Nanobody swaps against a Roseiflexus Mrr domain protein

The target is a type IV restriction endonuclease Mrr domain-containing protein from Roseiflexus.

Target sequence, possibly a single domain: MVKRSKPPDFERMAREAGYRITGIEQLRSNRWLLTLSDGNGRTVLVLAQARSLIGSADVQDLWELVRLRNPATGILLALDGSFSPTAHHTCAELRDQRLHLCTSLPSAAISAVEQSSANGAFASSR

Starting nanobody, numbered sequentially rather than by an antibody scheme: QVQLVESGGGLVQAGGSLRLSCAASGSISNANRVGWYRQAPGKQRELVAAILGESLIVYADSVKGRFTLSRDNAKNTVYLQMNSLKPEDTAVYYCNVHSDEEYWGQGTQVTVSS

Predicted structure:
């Protein structure tokens, strides 16, 4: 089913969460790829979908993008729906800490503080 | 349900070319992902090239500039043109489609001799 609707207000969503949008590409009528920058200049890649149920193959799509582009964070964003149990299972089985399944953008300020506390040591050891 | 049938694999000398085809039994025009993965002996299956959505094409770094992914929606067929082949391209190549569900072909062997 093709959804003919206005695109979500990604600019407002990103601004409210503390990100700057550096790229938007519409992949399908209900699917977008966003490139965001957090307060520390780290890249966050968001695969946003306006679909009622998001499954394991959608997690695979995000994972391939994350592996190829190596962002600090990859988010599968459910705009209008929820994640199936198999989506959660697949995400856990991939064991890639960059992947997150979200129904709203996580705050960049909270994520930056958490990463600064833990990943400061990780960044020097990687 | 969509059936995927690969063809075009075979043995080729390094520097040569092959064109893989994948015929789908149903429409792939609305798929979220259409592409090719490969698996060499003892290695994990890896993405080679995919069309994500209508026009975003991604390639593994190891094949950029040498491989070209395309599709013909009227024929429900996806193609992988492989040029400047190297022995490290030797693998079983799998067609993959994500639409309502995820579908895989049976694979076609590509062997590149030095």
């Amino acid at each position: 089913m093709v959804k003919r609707s206005k695109p979500p207000d990604f600019e407002r969503m990103a601004r409210e969460a503390g990100y700057r949008i550096t790229g938007i590409e519409q992949l399908r009528s209900n699917r977008w790829l966003l490139t965001l920058s957090d307060g520390n200049g780290r890249t966050v890649l968001v695969l946003a979908q306006a679909r009622s149920l998001i499954g394991s193959a959608d997690v695979q799509d995000l994972w391939e993008l994350v592996r190829l582009r190596n962002p600090a964070t990859g988010i599968l964003l459910a705009l209008d729906g929820s994640f199936s149990p198999t989506a959660h299972h697949t995400c856990a089985e991939l064991r890639d800490q960059r992947l997150h399944l979200c129904t709203s953008l996580p705050s960049a300020a909270i994520s930056a503080v958490e990463q600064s506390s833990a990943n400061g040591a990780f960044a020097s050891s990687r | 349900q969509v059936q995927l049938v690969e063809s075009g694999g075979g043995l080729v000398q390094a520097g040569g070319s092959l064109r893989l085809s994948c015929a789908a039994s149903g429409s792939i025009s609305n798929a979220n992902r259409v592409g090719w993965y490969r698996q060499a002996p003892g290695k994990q299956r890896e993405l080679v090239a995919a069309i994500l959505g209508e026009s975003l094409i991604v390639y593994a770094d190891s094949v950029k500039g040498r491989f070209t992914l395309s599709r013909d929606n009227a024929k429900n067929t996806v193609y992988l043109q492989m040029n400047s082949l190297k022995p490290e391209d030797t693998a079983v190549y799998y067609c993959n489609v994500h639409s309502d569900e995820e579908y895989w072909g049976q694979g076609t062997q590509v062997t590149v001799s030095s």

All structures and binding effects here are computed predictions, not measurements.

Problem: In trial 1, does Arg33Trp + Ser55Leu do anything to predicted binding?

Solution: Yes, it weakens it greatly, and the nanobody can no longer be placed reliably. In the parent sequence, CDR1's Arg33 forms a salt bridge with the target's helical Asp61 and a hydrogen bond to its Ala57 backbone, while CDR2's Ser55 only grazes target Glu25. Tryptophan cannot supply the positive charge, a likely cause, though the swaps are not separated.

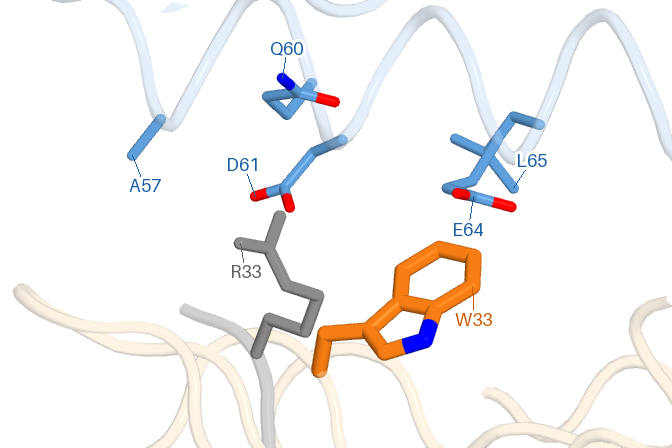
Arg33Trp near target Ala57, Asp61 and Glu64, with the old side chain gray, the new one orange and target residues blue. Each close-up shows one of several predicted models, with close polar atoms joined by dashes; only those that persist from model to model count as bonds in the text.

Problem: In trial 2, is predicted binding lost with Leu52Arg + Ser55Lys?

Solution: Yes, it declines. CDR2's Leu52 rests against target Leu65, whereas arginine forms salt bridges with target Asp61 and Glu64 instead. Lys55 finds no lasting partner. The new charge pairs may not repay the loss of hydrophobic contact.

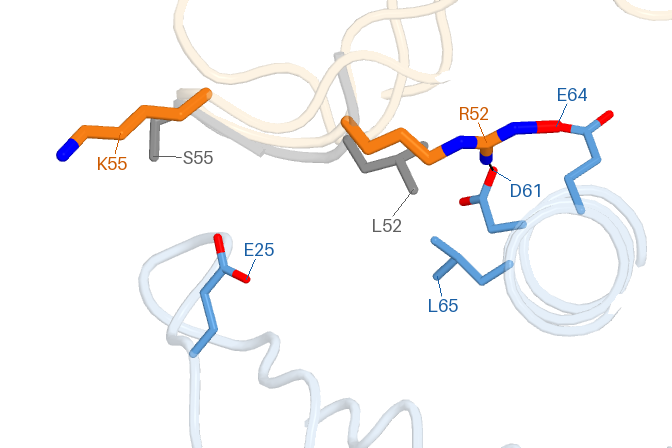
Leu52Arg + Ser55Lys with target Glu25, Asp61, Glu64 and Leu65.

Problem: In trial 3, is Asn32Arg + His98Arg expected to strengthen binding?

Solution: No, it is expected to get much weaker, with no dependable binding geometry. CDR1's Asn32 lies against target Arg31, and CDR3's His98 sits on target Ala57 and Asp58 while hydrogen bonding to Asp61. Two long, positive side chains may crowd this pocket or be repelled by target Arg31.

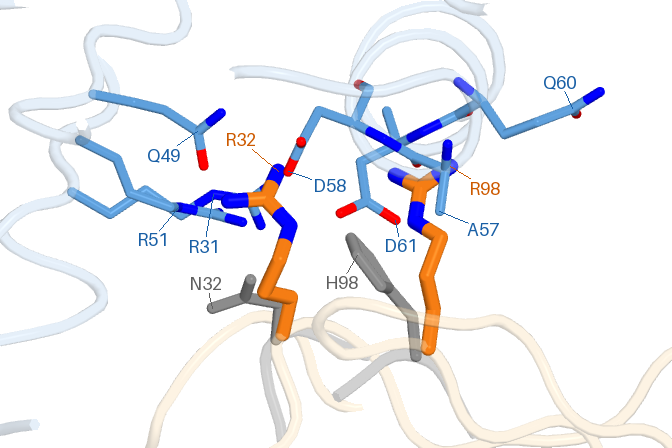
Asn32Arg + His98Arg laid onto the parent's pose, near target Arg31, Ala57, Asp58 and Asp61.

Problem: In trial 4, does Ala31Leu + Arg33Tyr + Leu52Met + His98Ser affect modelled binding at all?

Solution: Yes, it weakens it sharply, leaving the complex uncertain. The swaps touch all three loops, including CDR1's Ala31, whose backbone hydrogen bonds to target Arg28. Both Arg33 and His98, the binder's partners for target Asp61, are removed, but no single swap can be blamed.

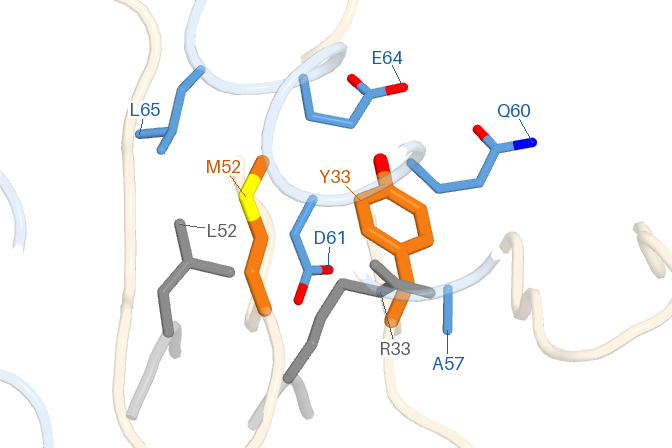
Leu52Met and Arg33Tyr near target Ala57, Asp61, Glu64 and Leu65.

Problem: In trial 5, is computed binding lost with Asn30Asp + His98Asn?

Solution: No, it is preserved. CDR1's position 30 only brushes target Arg28 either way. Asn98 keeps contact with target Ala57 and hydrogen bonds to Asp58 and Asp61, so an amide seems able to stand in for histidine. With no gain, the parent sequence stays.

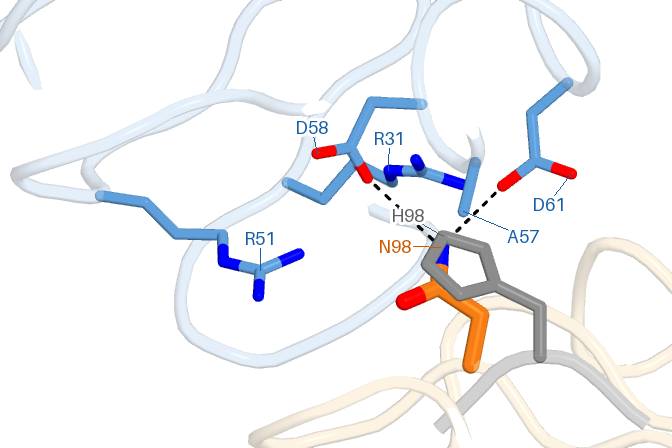
His98Asn with target Ala57, Asp58 and Asp61.

Problem: In trial 6, does Asn30Glu + Ser99Ile strengthen predicted binding?

Solution: Yes, it does. The binder's Glu30 reaches target Met1, and CDR3's Ile99 grazes target Arg51, where serine had no steady partner. These light contacts hardly explain the gain, and neither swap can claim it alone. Both enter the parent sequence.

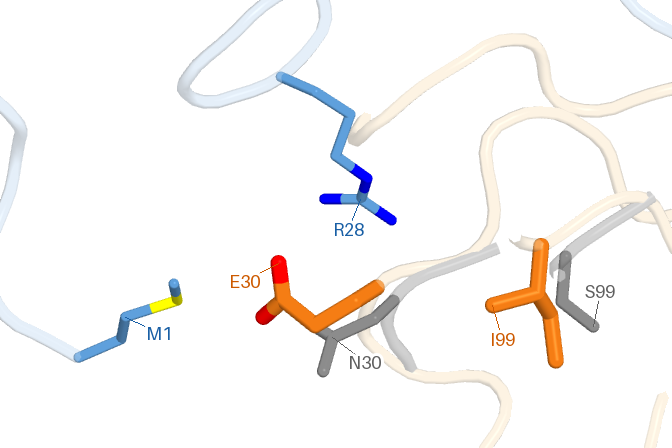
Asn30Glu + Ser99Ile with target Met1 and Arg28.

Problem: In trial 7, does Arg33Tyr do anything to expected binding?

Solution: Yes, it weakens it drastically, and no trustworthy pose emerges. This lone swap shows that Arg33 matters. A neutral, bulky ring apparently cannot replace its salt bridge to target Asp61, which also fits trials 1 and 4.

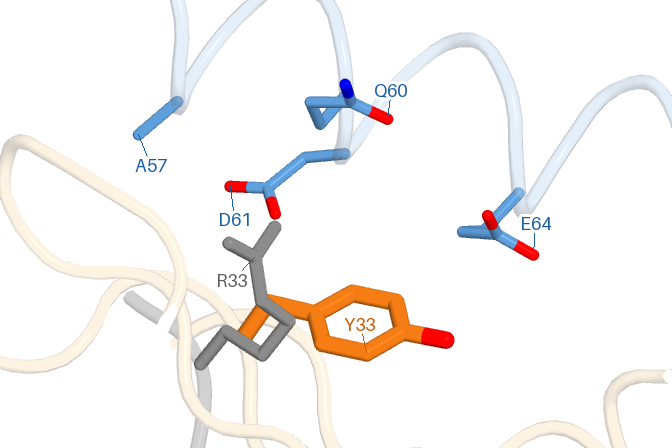
Arg33Tyr beside target Ala57, Gln60, Asp61 and Glu64.

Problem: In trial 8, is modelled binding lost with Gly53Ser + Asp100Glu?

Solution: No, it holds about level. CDR2's position 53 trades a backbone hydrogen bond to target Arg28 for contact with Leu27, and CDR3's longer Glu100 reaches a salt bridge with target Arg51. Binder Ser55 gains a hydrogen bond to target Glu25, while binder Ser29 loses its own to Arg28. Gains and losses seem to cancel, and neither swap is kept.

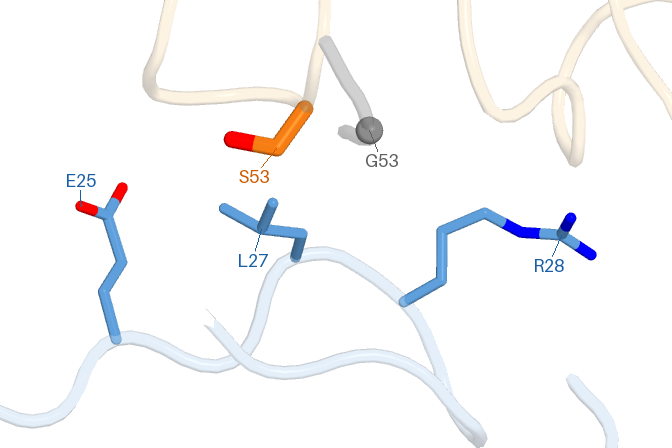
Gly53Ser near target Glu25, Leu27 and Arg28.

Problem: In trial 9, is Glu30Tyr predicted to strengthen binding?

Solution: No, predicted binding gets weaker. The binder's Tyr30 gives up contact with target Met1, although its backbone hydrogen bonds to target Arg28. A negative charge may be useful near that arginine, but the contacts do not settle this.

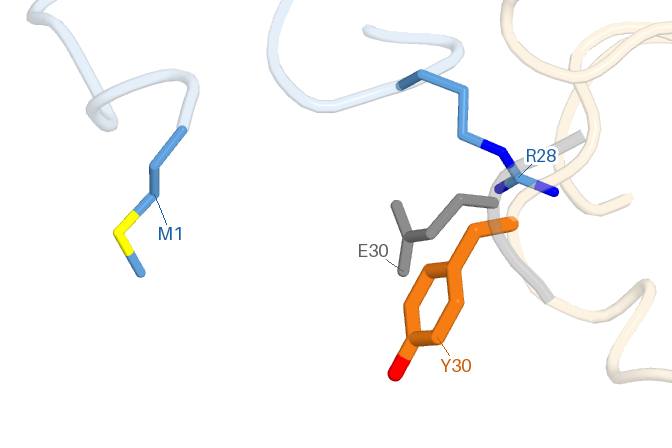
Glu30Tyr with target Met1 and Arg28.

Problem: In trial 10, does Leu52Ile + Glu54Ser + Leu56Gly + Val58Met change computed binding at all?

Solution: Yes, it weakens it. Within CDR2, Ile52 and Met58 still meet target Leu65 and Leu68, respectively. However, Gly56 loses leucine's contact with target Leu27, and Ser54 exchanges a backbone pairing with Leu27 for a hydrogen bond to Glu25. Binder Ser29 and Gly53 also release target Arg28, suggesting a looser hold on the target's strand.

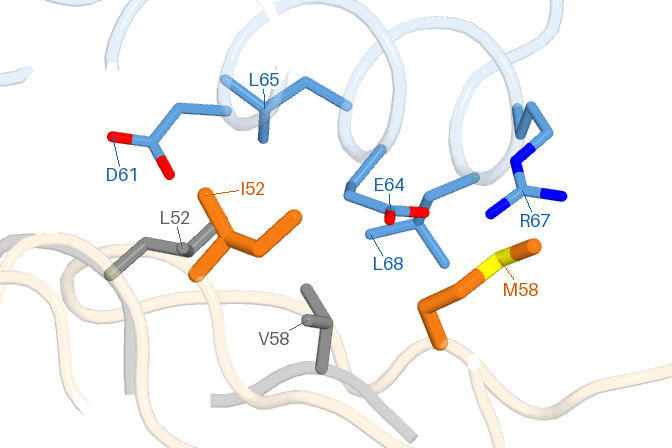
Leu52Ile and Val58Met near target Glu64, Leu65 and Leu68.

Problem: In trial 11, is predicted binding lost with Leu52Tyr?

Solution: No, it improves. The binder's Tyr52 keeps the contact with target Leu65, adds Leu27 and Asp61, and hydrogen bonds to the Asp61 backbone. The binder's framework Leu47 also reaches target Leu68. The ring probably fills the space between strand and helix better, outweighing backbone-mediated hydrogen bonds lost by binder Arg33 and Gly53. Tyr52 joins the parent sequence.

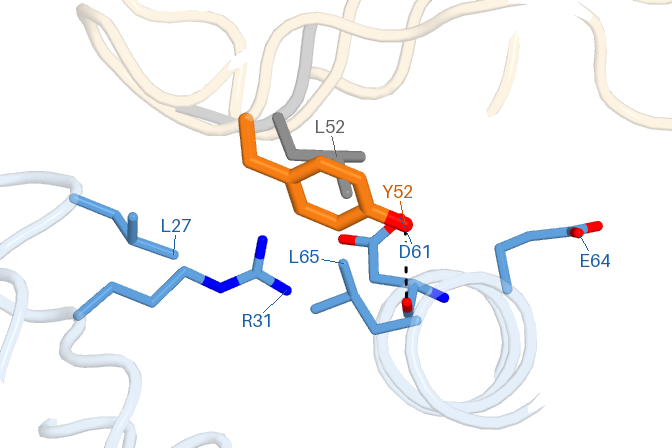
Leu52Tyr among target Leu27, Asp61 and Leu65.

Problem: In trial 12, does His98Leu strengthen modelled binding?

Solution: No, it gets far weaker. The binder's Leu98 touches only target Ala57, losing histidine's contacts with Asp58 and Asp61, including the hydrogen bond. In the framework, Tyr37 lets go of target Glu64, and Leu47 of target Leu68. Despite new hydrogen bonds elsewhere, the nanobody seems less well seated on the helix in this background.

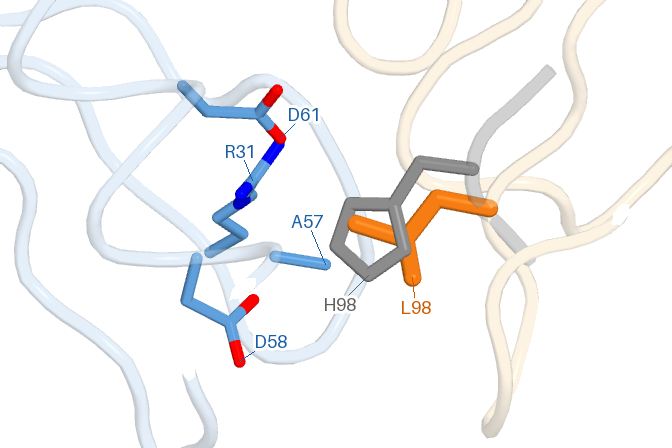
His98Leu near target Ala57, Asp58 and Asp61.

Problem: In trial 13, does Asn32Leu do anything to predicted binding?

Solution: Yes, it weakens it. The binder's Leu32 adds contact with target Arg28 to that with Arg31, but the same framework contacts with target Glu64 and Leu68 disappear. A local gain may come at the price of shifting the whole nanobody.

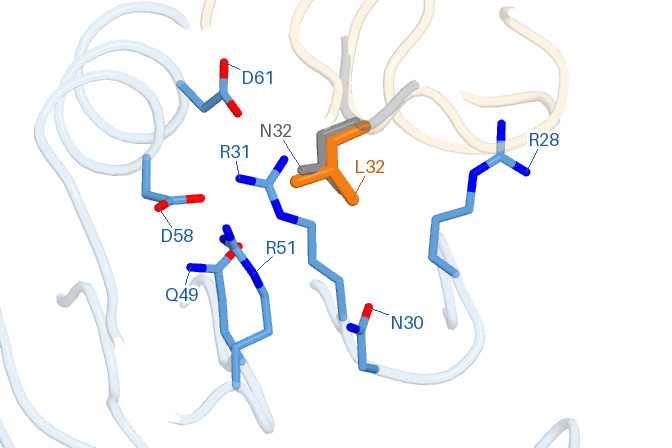
Asn32Leu near target Arg28, Arg31, Asp58 and Asp61.

Problem: In trial 14, is expected binding lost with Ala31Leu + Asn32Tyr + Arg33Lys + Glu102Gly?

Solution: Yes, it falls steeply. The binder's Tyr32 makes broad contact around target Arg31, Lys33 pairs with target Asp61 and Glu64, and CDR3's position 102 stays marginal. Yet binder positions 29 and 31 lose their backbone bonds to target Arg28, and Tyr52 and Glu54 lose theirs to the target backbone. A bulkier CDR1 may disturb both loops, though the cause is not isolated.

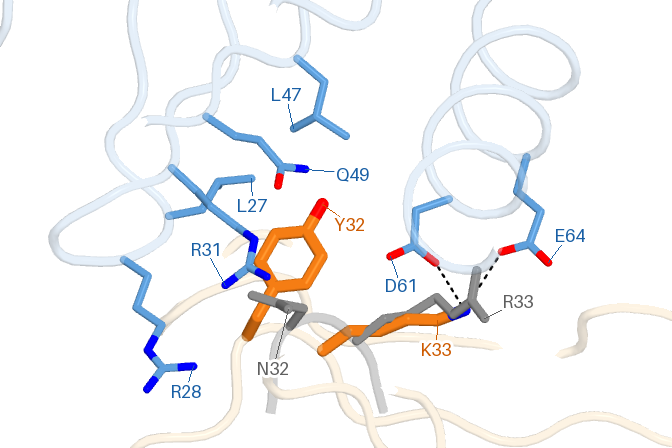
Asn32Tyr and Arg33Lys with target Leu27, Arg31, Asp61 and Glu64.

Problem: In trial 15, does Val58Thr strengthen computed binding?

Solution: No, it gets weaker. The binder's Thr58 still meets target Leu68, but replaces a methyl group with a hydroxyl, probably a poor match for leucine. Binder Tyr52 also loses its contact with target Leu27 and its hydrogen bond to Asp61.

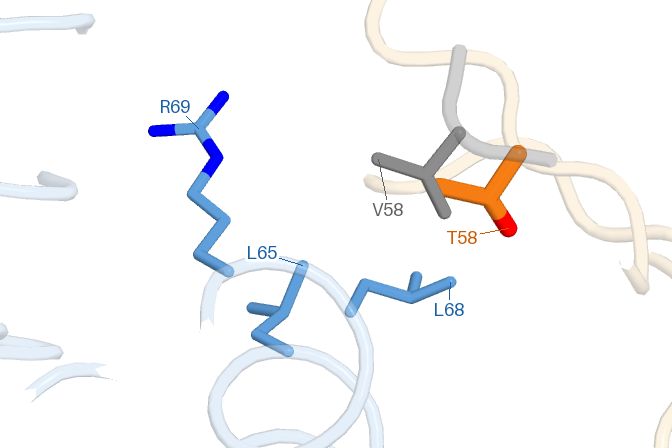
Val58Thr near target Leu65, Leu68 and Arg69.

Problem: In trial 16, does Ser29Ala + Asn32Leu + Tyr52Phe + His98Leu affect predicted binding at all?

Solution: Yes, it strengthens it, and all four swaps are kept. CDR1's Ala29 retains the backbone bond to target Arg28. Binder Phe52 gives up target Leu27 and the hydrogen bond, but lies along Asp61, Glu64, Leu65 and Leu68. Binder Leu32 now reaches target Ala57 and Asp58, while Leu98 covers Ala57 and Asp61.

Each leucine swap was unfavorable alone, but here the framework contacts they cost survive. The side chains may fit cooperatively, and no one swap earns the credit.

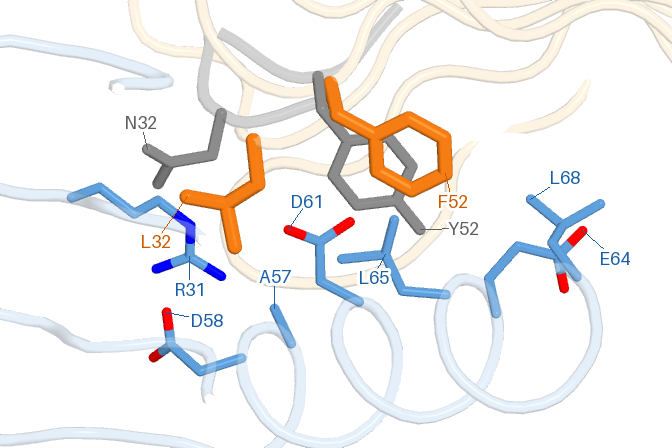
Tyr52Phe and Asn32Leu with target Arg31, Ala57, Asp58, Asp61, Glu64, Leu65 and Leu68.

The best design overall carries Ser29Ala + Asn30Glu + Asn32Leu + Leu52Phe + His98Leu + Ser99Ile. It is predicted to bind far better than the start, with a confidently modelled interface.

Final sequence: QVQLVESGGGLVQAGGSLRLSCAASGSIAEALRVGWYRQAPGKQRELVAAIFGESLIVYADSVKGRFTLSRDNAKNTVYLQMNSLKPEDTAVYYCNVLIDEEYWGQGTQVTVSS

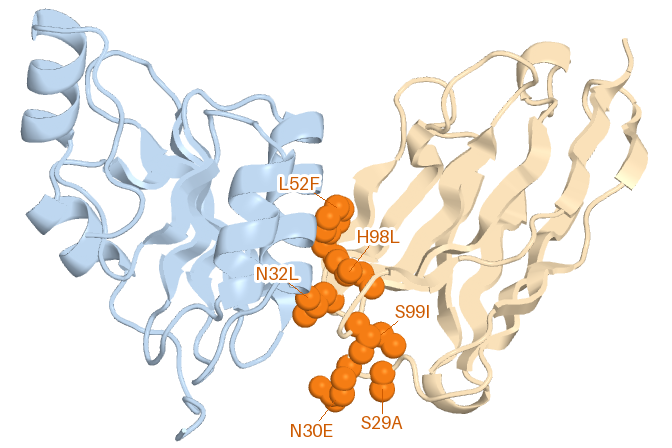
The whole final complex, with the target pale blue, the binder pale orange and side chains that differ from the start as orange spheres.

The predictions favor a binder that holds both the target's helix and its neighboring strand. On the helix, they favor Arg33 paired with target Asp61, an aromatic ring at binder position 52 over target Leu65, and Tyr37 hydrogen bonded to target Glu64. Nonpolar Leu47 and Val58 on the binder cover target Leu68.

On the strand, the favored design meets target Arg28 with the backbones of Ala29 and Ala31 and with salt bridges from Glu30 and Glu54. The Glu54 backbone and the Leu56 side chain hold target Leu27.

The predictions argue against an aromatic ring at binder position 33, tyrosine at 30 and threonine at 58. Histidine, or apparently asparagine, suits position 98, while leucines at 32 and 98 are favored only together, alongside Ala29 and Phe52. Added salt bridges bring no predicted gain in the variants that also give up hydrophobic or backbone contacts.